# Shaping an antibody against phosphoribosylpyrophosphate synthetase

The target is a Bacteroidota protein annotated as phosphoribosylpyrophosphate synthetase, possibly a single domain of it. The site spans a short helix, the loops around it and the neighbouring strands. The binder is an antibody Fv. All structures and binding effects here are computed, not measured.

Target sequence: MTLNGYDTLVEASNDLRKRGFTARYELKGNKLENIETHKTYQPEDLQIVEYHRFEGKSNPADSAIIFALEMIGEEEKGTVIMNYSSEVNMDLFAFMDKVRIKPSVSD

Starting design: VH: QVQLVQSGSEVKKPGASVKVSCKASGYTYPSGLVSWVRQAPGQGLEWMGWIMPSFGFAKYGNNLQGRVTVTTDTSTATAYMEVRSLTSDDTAVYYCARMGLVIFKYYTTVWGQGTLVTVSS VL: DVVMTQSPLSLPVTLGQPASISCRSSQSLLNSNGYILLNWFQQRPGQSPRRLIYKASNLASGVPDRFSGSGSGTTFTLKISRVEAEDVGIYYCMQTLTATLTFGQGTKVEIK

In silico complex, binder last:
Amino acid sequence: MTLNGYDTLVEASNDLRKRGFTARYELKGNKLENIETHKTYQPEDLQIVEYHRFEGKSNPADSAIIFALEMIGEEEKGTVIMNYSSEVNMDLFAFMDKVRIKPSVSD
Amino acid sequence: QVQLVQSGSEVKKPGASVKVSCKASGYTYPSGLVSWVRQAPGQGLEWMGWIMPSFGFAKYGNNLQGRVTVTTDTSTATAYMEVRSLTSDDTAVYYCARMGLVIFKYYTTVWGQGTLVTVSS
Amino acid sequence: DVVMTQSPLSLPVTLGQPASISCRSSQSLLNSNGYILLNWFQQRPGQSPRRLIYKASNLASGVPDRFSGSGSGTTFTLKISRVEAEDVGIYYCMQTLTATLTFGQGTKVEIK
Repeated sequence: MTLNGYDTLVEASNDLRKRGFTARYELKGNKLENIETHKTYQPEDLQIVEYHRFEGKSNPADSAIIFALEMIGEEEKGTVIMNYSSEVNMDLFAFMDKVRIKPSVSD
Repeated sequence: QVQLVQSGSEVKKPGASVKVSCKASGYTYPSGLVSWVRQAPGQGLEWMGWIMPSFGFAKYGNNLQGRVTVTTDTSTATAYMEVRSLTSDDTAVYYCARMGLVIFKYYTTVWGQGTLVTVSS
Repeated sequence: DVVMTQSPLSLPVTLGQPASISCRSSQSLLNSNGYILLNWFQQRPGQSPRRLIYKASNLASGVPDRFSGSGSGTTFTLKISRVEAEDVGIYYCMQTLTATLTFGQGTKVEIK
């Protein structure tokens, strides 16, 4: 199982980087952007390899999720991190909801 | 056509828990959100929380003080909502609603028929 | 949380006449793609809510064209051009911009 397998976001981010998920992405408008190269991707260009949730103990604003992504047809791999406090914009959620999950690991 | 079918009405005593089911029919386990909304007698709609079935994570309303849990079972296309530590103030009709991403991202497309939960001593 | 405020809360109407319901948000509902994430629902007596309007001005499938929605920024309006008996019920606005979804208080429409 590769879901929720880490105790902290830092631990997950570090391990995913060691495993080759080195690119970092942010949502810009309706496209996901590699923050170093400024290349942009649509949901159809990506798949989710794994994701990990981190819930704040007493403060929901500390809650986050990290997604490990592969670029379909390319060797580029990376992560996107999302905080899901009550004031976070739903746009990234909507983007990630359209991205296919790689069929291999289930709940 | 997509339908959401909820479990039947329930009568509970204060301090008990209730779990309401919401089964999607007419389509596969899809993207989007399942939201839960309640309506006390003579009052307006109150959002309780949602779950994203794709990732299994949920967001709750602050007004419920951690008493609510929402879950899904993807194999049966069924969402669940549980309210613990019931009081008479929890007497309401509980609705599930599907929010889809069809065409333009965020809108509620279908509501369940509602489940009356009555809490009385 | 985004506060949604409706007015009026009670709206007696005359058959065949226009009706208008206002909704105000505590912040802009415009998302990064230029969409306004404001919805209108109708709840007839004894029924589940149904969608009337999405994205502030788009009529949902199966909704009569006597219904229309408008607005931008923080102020939104639902209009019924000619009220019919079947339009009795409670009307709600709801925003879906943020992770915490919020409704207006509701506007009860009744025939005078």

Numbering is sequential along each chain. Binder residues carry a VH or VL label, and unlabelled residues belong to the target. Each design is built on the running best and compared with it.

## CDR-H1 and CDR-L3 along the helix

What happens when VH L33->W puts a large ring into CDR-H1?

The modelled interaction gets much weaker. The leucine only grazes M90 at the start of the target's helix, and with tryptophan the binder cannot be placed reliably. The ring may be too bulky, though there are no dependable new contacts to confirm this.

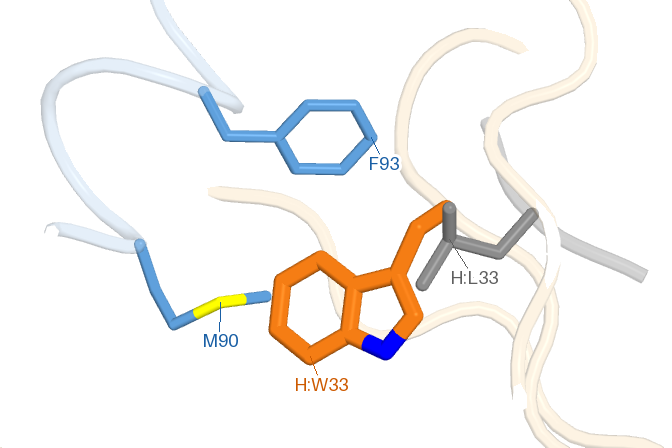
VH L33->W near M90 and F93, with the old side chain in gray, the new one in orange and target residues in blue. The close-ups each come from a single predicted structure, whose polar contacts are dashed; the text goes by what most predictions agree on, which may be fewer bonds.

How does VL L97->F, in CDR-L3, fare?

The modelled interaction is about as strong as before, and the swap is not kept. Leucine's backbone hydrogen bond to the backbone of M90 gives way to a faint contact. VH Y106 also loses its bond to the D91 backbone and its contact with A94. The contacts do not explain why these losses cost so little.

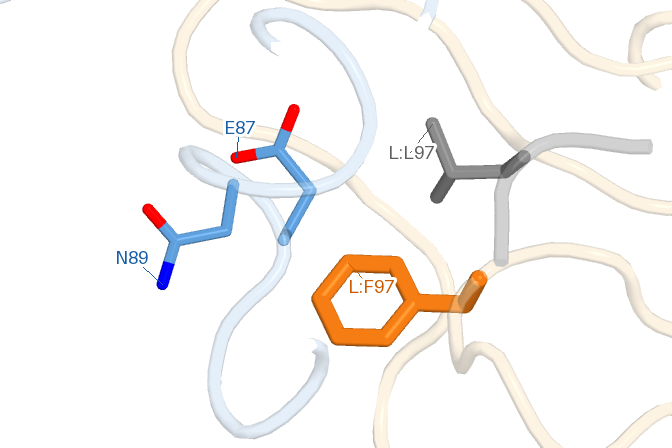
VL L97->F with the target's E87 and N89.

What does an acidic side chain do in CDR-H1, with VH G32->D?

It makes the modelled interaction far weaker. The glycine's backbone forms a hydrogen bond with D97, whereas the aspartate design has no trustworthy bound arrangement. Repulsion between the two acids could contribute, as could simply adding a side chain where there was none.

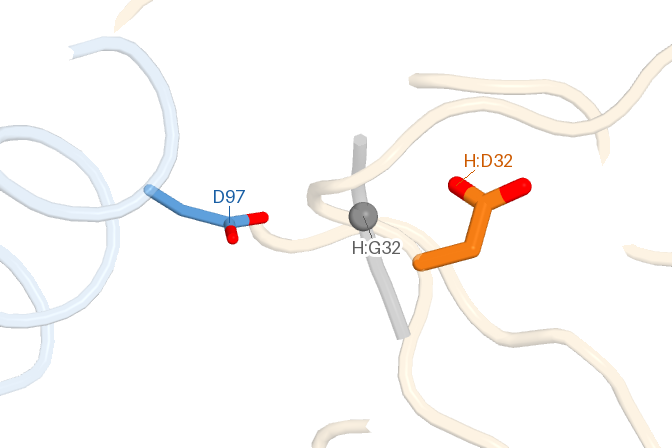
VH G32->D beside the target's D97.

And what about an uncharged side chain there, with VH G32->M?

Again the modelled interaction weakens sharply. Glycine's bond to D97 is once more replaced by an uncertain placement of the binder. Since an acidic and a hydrophobic residue fare alike, the likelier explanation is that this position depends on glycine's small size or backbone freedom.

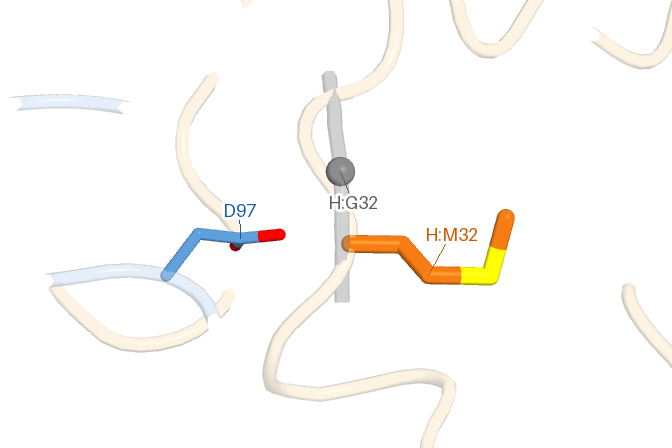
VH G32->M beside the target's D97.

## CDR-H2, CDR-H3 and their neighbours

What comes of pairing VH F57->I in CDR-H2 with VL N33->Q in CDR-L1?

The modelled interaction gets stronger, and this design becomes the running best. VH F57 lies against R53, I65 and F93, while the smaller, branched isoleucine sits against I65 and Y84. VL N33 rests on G29 and bonds to the N30 backbone, while the longer glutamine only brushes G29 and D91.

VH Y106 also loses its M90 contact and its hydrogen bonds to D91, so the contacts offer no simple account of the gain. Isoleucine may fit the hydrophobic surface by Y84 better, but neither swap is tested alone.

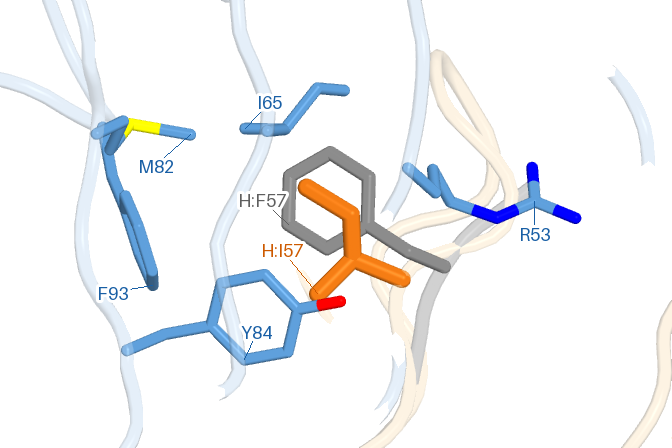
VH F57->I among the target's R53, I65, M82, Y84 and F93.

How do VH S31->T in CDR-H1 and VH L101->R in CDR-H3 work together?

They leave the modelled interaction much weaker. Serine and threonine both make only glancing contact with D97. The visible change is at VH L101, which nestles against F93 and A94, whereas arginine merely skims A94 and D97. Trading hydrophobic contact on the helix for a long, charged side chain is the probable cost, although the threonine cannot be cleared.

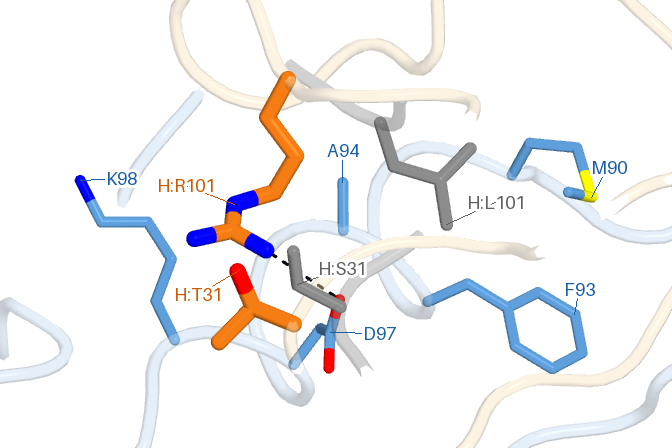
VH L101->R and VH S31->T with the target's M90, F93, A94, D97 and K98.

What follows from VH S54->I in CDR-H2 together with VH I103->R in CDR-H3?

A weaker modelled interaction follows. VH S54 hydrogen-bonds to D97; isoleucine has no hydroxyl and instead bonds to Y51 through its backbone. VH I103 lies against N30, D91, A94 and F95, but arginine finds no lasting partner.

Elsewhere, F93 loses contact with VH L101 and gains it with VH L33, and VL Q33 bonds to the L27 backbone. These gains apparently fall short, and either swap could be responsible.

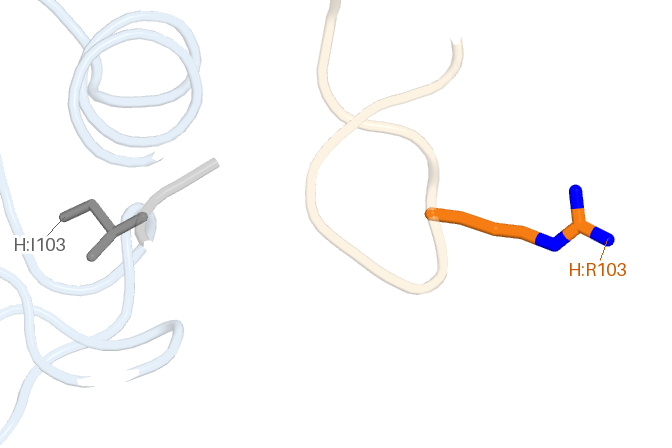
VH I103->R, with the old binder overlaid on the new placement and no target residue near enough to draw.

What if two hydroxyl groups go, through VH S54->G and, in CDR-L3, VL T96->A?

The modelled interaction becomes far weaker. The alanine, like the threonine before it, hardly reaches M90. The glycine gives up serine's hydrogen bond to D97 and makes a backbone bond to Y51, just as isoleucine does. This shared loss suggests that a polar link to D97 matters, though both designs include a second swap.

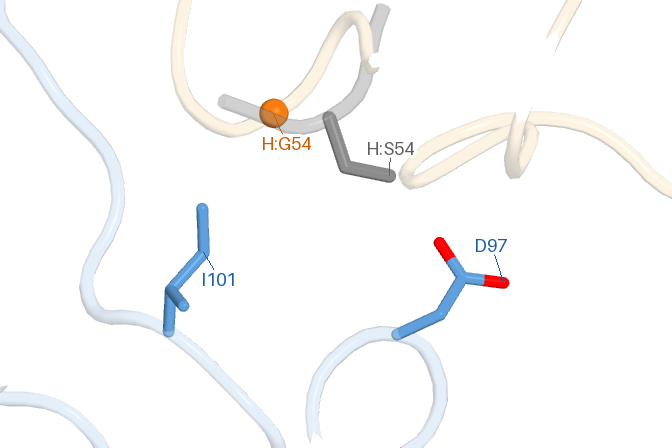
VH S54->G near the target's D97 and I101.

Does one extra carbon in CDR-H3, from VH V102->L, make a difference?

Yes, the modelled interaction weakens. Valine lightly touches A94, while leucine holds no consistent contact. VH F104 loses N30, although VH L101 gains D97, VL T100 gains S86 and VL S32 bonds to the G29 backbone. These mixed changes give no clear cause; valine may help set the shape of the loop.

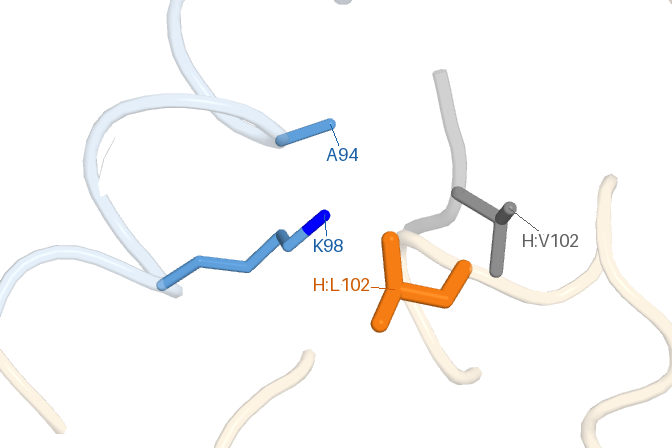
VH V102->L with the target's A94 and K98.

What do two tyrosines bring, with VH G56->Y in CDR-H2 and VH V102->Y?

The modelled interaction comes out weaker. VH G56 just reaches R53, and its replacement adds only a faint contact with Y51. The other tyrosine loses valine's light touch on A94, while VH L101 again gains D97. Neither ring finds a surface to bury itself against, so the added bulk may only disturb the loops.

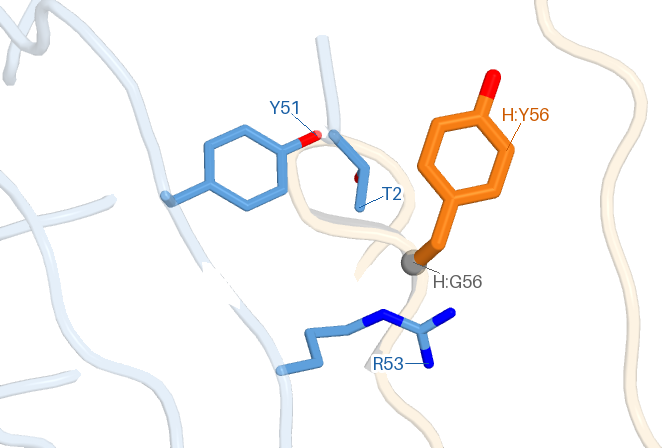
VH G56->Y near the target's T2, Y51 and R53.

## The loops and strands around the helix

How does CDR-L3 respond to VL T98->Y?

The modelled interaction is essentially unchanged. Threonine sits at the fringe of S86 and V88, and tyrosine extends to lie against E87 in the loop before the helix. Contact with this flexible, charged side chain seems to add little by itself, and the running best keeps its threonine.

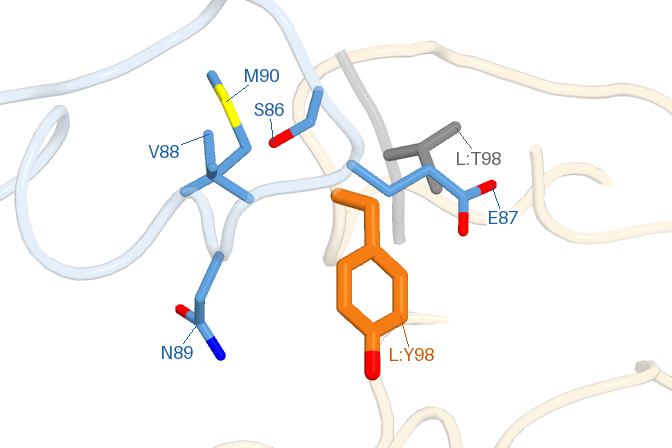
VL T98->Y alongside the target's S86, E87, V88, N89 and M90.

What happens when VH I57->T makes CDR-H2 more polar?

The modelled interaction gets weaker. Threonine retains isoleucine's contacts with I65 and Y84 and even adds R53. Touching more residues need not mean a better fit: a smaller side chain bearing a hydroxyl probably covers this hydrophobic patch less well.

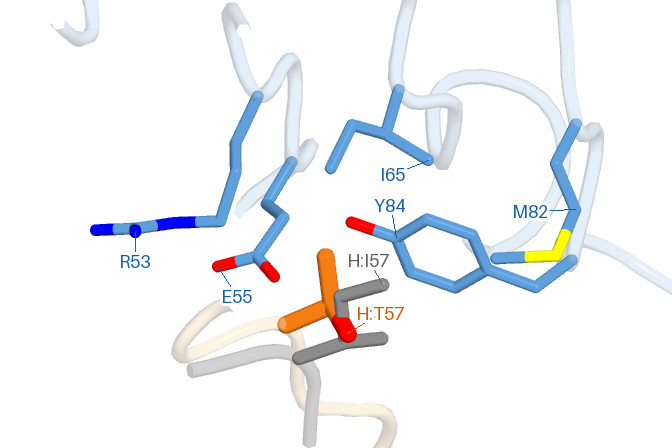
VH I57->T among the target's R53, E55, I65, M82 and Y84.

Where do VH L101->K and VH F104->L, both in CDR-H3, lead?

They lead to a weaker modelled interaction. Lysine abandons leucine's hold on F93 and A94 and only grazes K98, a like charge. VH F104 rests against G29, N30 and D91 and bonds to D91 through its backbone, whereas leucine there keeps no stable contact. Both positions lose their footing, so the cost cannot be assigned to one.

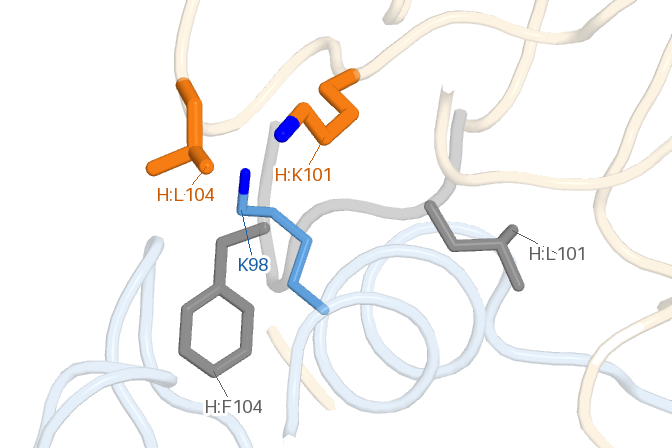
VH L101->K and VH F104->L with the target's K98, the old binder overlaid on the new placement.

What is the effect of VH F55->I in CDR-H2 combined with VL A99->V in CDR-L3?

Together they weaken the modelled interaction. VH F55 fills a hydrophobic pocket made of I48, Y51, I65, F67, M96 and I101, and its backbone bonds to R53. Isoleucine reaches only Y51 and F67, and the backbone bond moves to Y51. Nearby, VH I57 loses Y84.

VL A99 scarcely meets Y84, S86 and V88, but valine presses against them as well as M90 and F93, and forms a backbone-to-backbone bond with V88. VH L101, VH F104 and VL T100 gain contacts too. A plausible reading is that the underfilled pocket outweighs any benefit elsewhere.

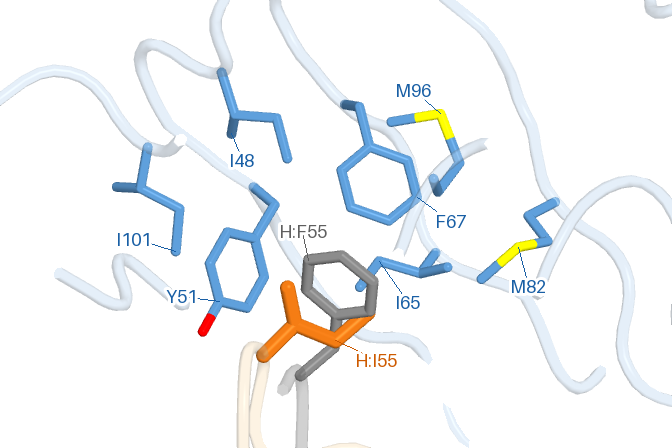
VH F55->I among the target's I48, Y51, I65, F67, M96 and I101.

What about VH F55->Y paired with VH F104->S?

Here the modelled interaction is far weaker. Tyrosine keeps much of the pocket contact and the bond to R53, but exchanges packing against M96 and I101 for a hydrogen bond to the M96 backbone. Serine loses all of VH F104's contacts with G29, N30 and D91.

D97 also loses its bond from VH S54, while gaining one from VH S31 and a contact from VH L101. The missing CDR-H3 ring and a hydroxyl in a greasy pocket may both contribute.

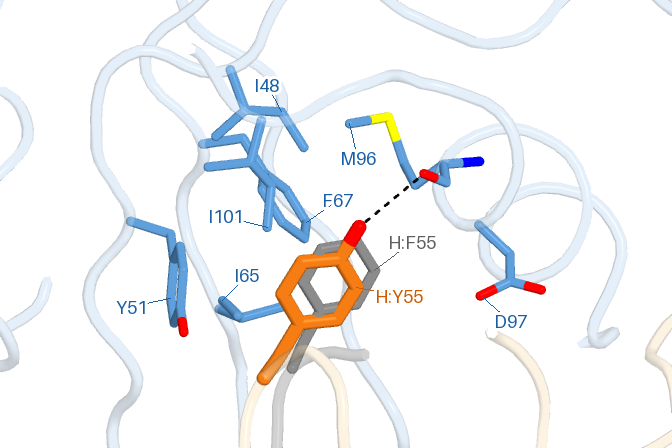
VH F55->Y with the target's I48, Y51, I65, F67, M96, D97 and I101.

How do the neighbouring swaps VL T98->Y and VL A99->I fare together?

The modelled interaction grows stronger, and both join the running best. Where threonine and alanine make only light contact, tyrosine lies along E87, V88 and N89, and isoleucine fits against Y84, V88, M90 and F93, with a backbone-to-backbone bond to V88. VL T100 gains a hydrogen bond to E87, though VL D1 now sits near that like charge. VH L101 trades F93 for D97.

Because the tyrosine alone changes little, the gain appears to need the isoleucine, which may fill hydrophobic space that alanine leaves open. Whether it also needs the tyrosine is untested.

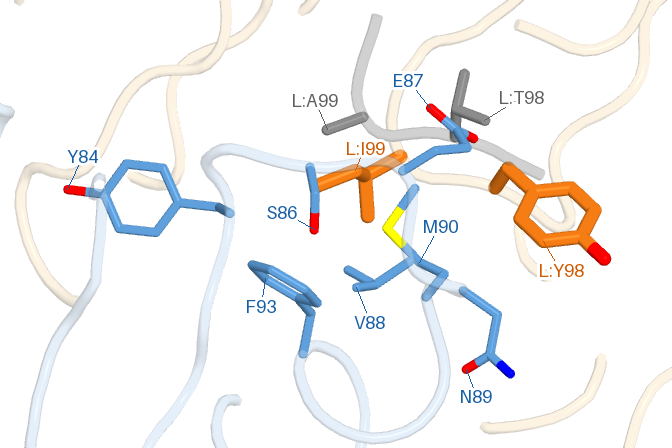
VL A99->I and VL T98->Y with the target's Y84, E87, V88, N89, M90 and F93.

What does a long, basic side chain do in CDR-H2, with VH S54->K?

It strengthens the modelled interaction, and the swap is kept. Serine offers a hydrogen bond to D97. Lysine bonds to the backbones of D97 and V99 and lays its chain against D97 and I101. Exposed carbonyls at a helix's C-terminal end generally suit a positive charge, which may explain the gain. Unlike isoleucine or glycine here, lysine preserves a polar link to D97.

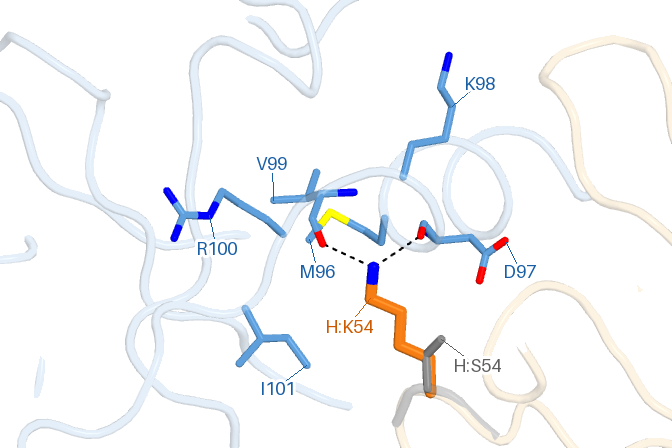
VH S54->K beside the target's M96, D97, K98, V99, R100 and I101.

## The whole interface

The best design overall carries VH S54->K, VH F57->I, VL N33->Q, VL T98->Y and VL A99->I. Its modelled interaction is far stronger than that of the starting design, and its interface is predicted with confidence.

Final design: VH: QVQLVQSGSEVKKPGASVKVSCKASGYTYPSGLVSWVRQAPGQGLEWMGWIMPKFGIAKYGNNLQGRVTVTTDTSTATAYMEVRSLTSDDTAVYYCARMGLVIFKYYTTVWGQGTLVTVSS VL: DVVMTQSPLSLPVTLGQPASISCRSSQSLLNSQGYILLNWFQQRPGQSPRRLIYKASNLASGVPDRFSGSGSGTTFTLKISRVEAEDVGIYYCMQTLYITLTFGQGTKVEIK

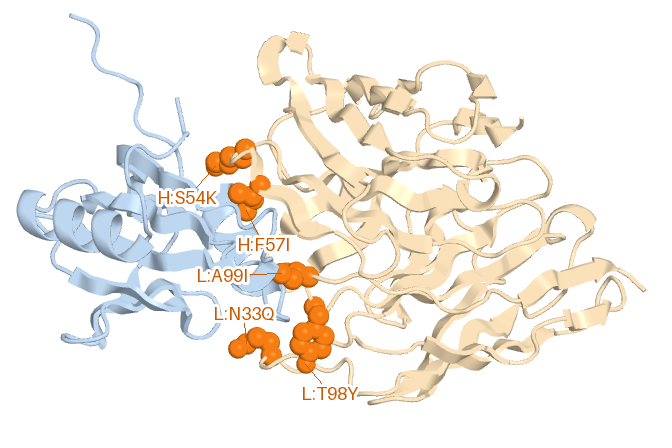
The final complex, with the target in pale blue, the binder in pale orange and side chains that differ from the start as orange spheres.

What does this target want from a binder?

The predictions favor hydrophobic cover over the helix and adjoining strands. That means phenylalanine at VH 55 in the pocket by Y51 and F67, isoleucine at VH 57 near Y84, and leucine at VH 101 on the helix, with VH W50 and VH M52 against F93. In CDR-L3 they favor isoleucine at VL 99 against V88, M90 and F93, accompanied by tyrosine at VL 98.

They also favor polar anchors around this core: lysine at VH 54 for the end of the helix, glycine at VH 32 for its backbone bond to D97, and CDR-L3 backbone bonds to V88 and M90. The aromatic VH F104 and VH Y106 cover D91.

The predictions argue against adding a side chain at VH 32, more bulk at VH 33 or VH 102, and a small polar residue at VH 57. With less certainty, since the evidence comes from paired swaps, they also disfavor positive charges at VH 101 or VH 103, replacing VH F55 or VH F104, and losing the link between VH 54 and D97.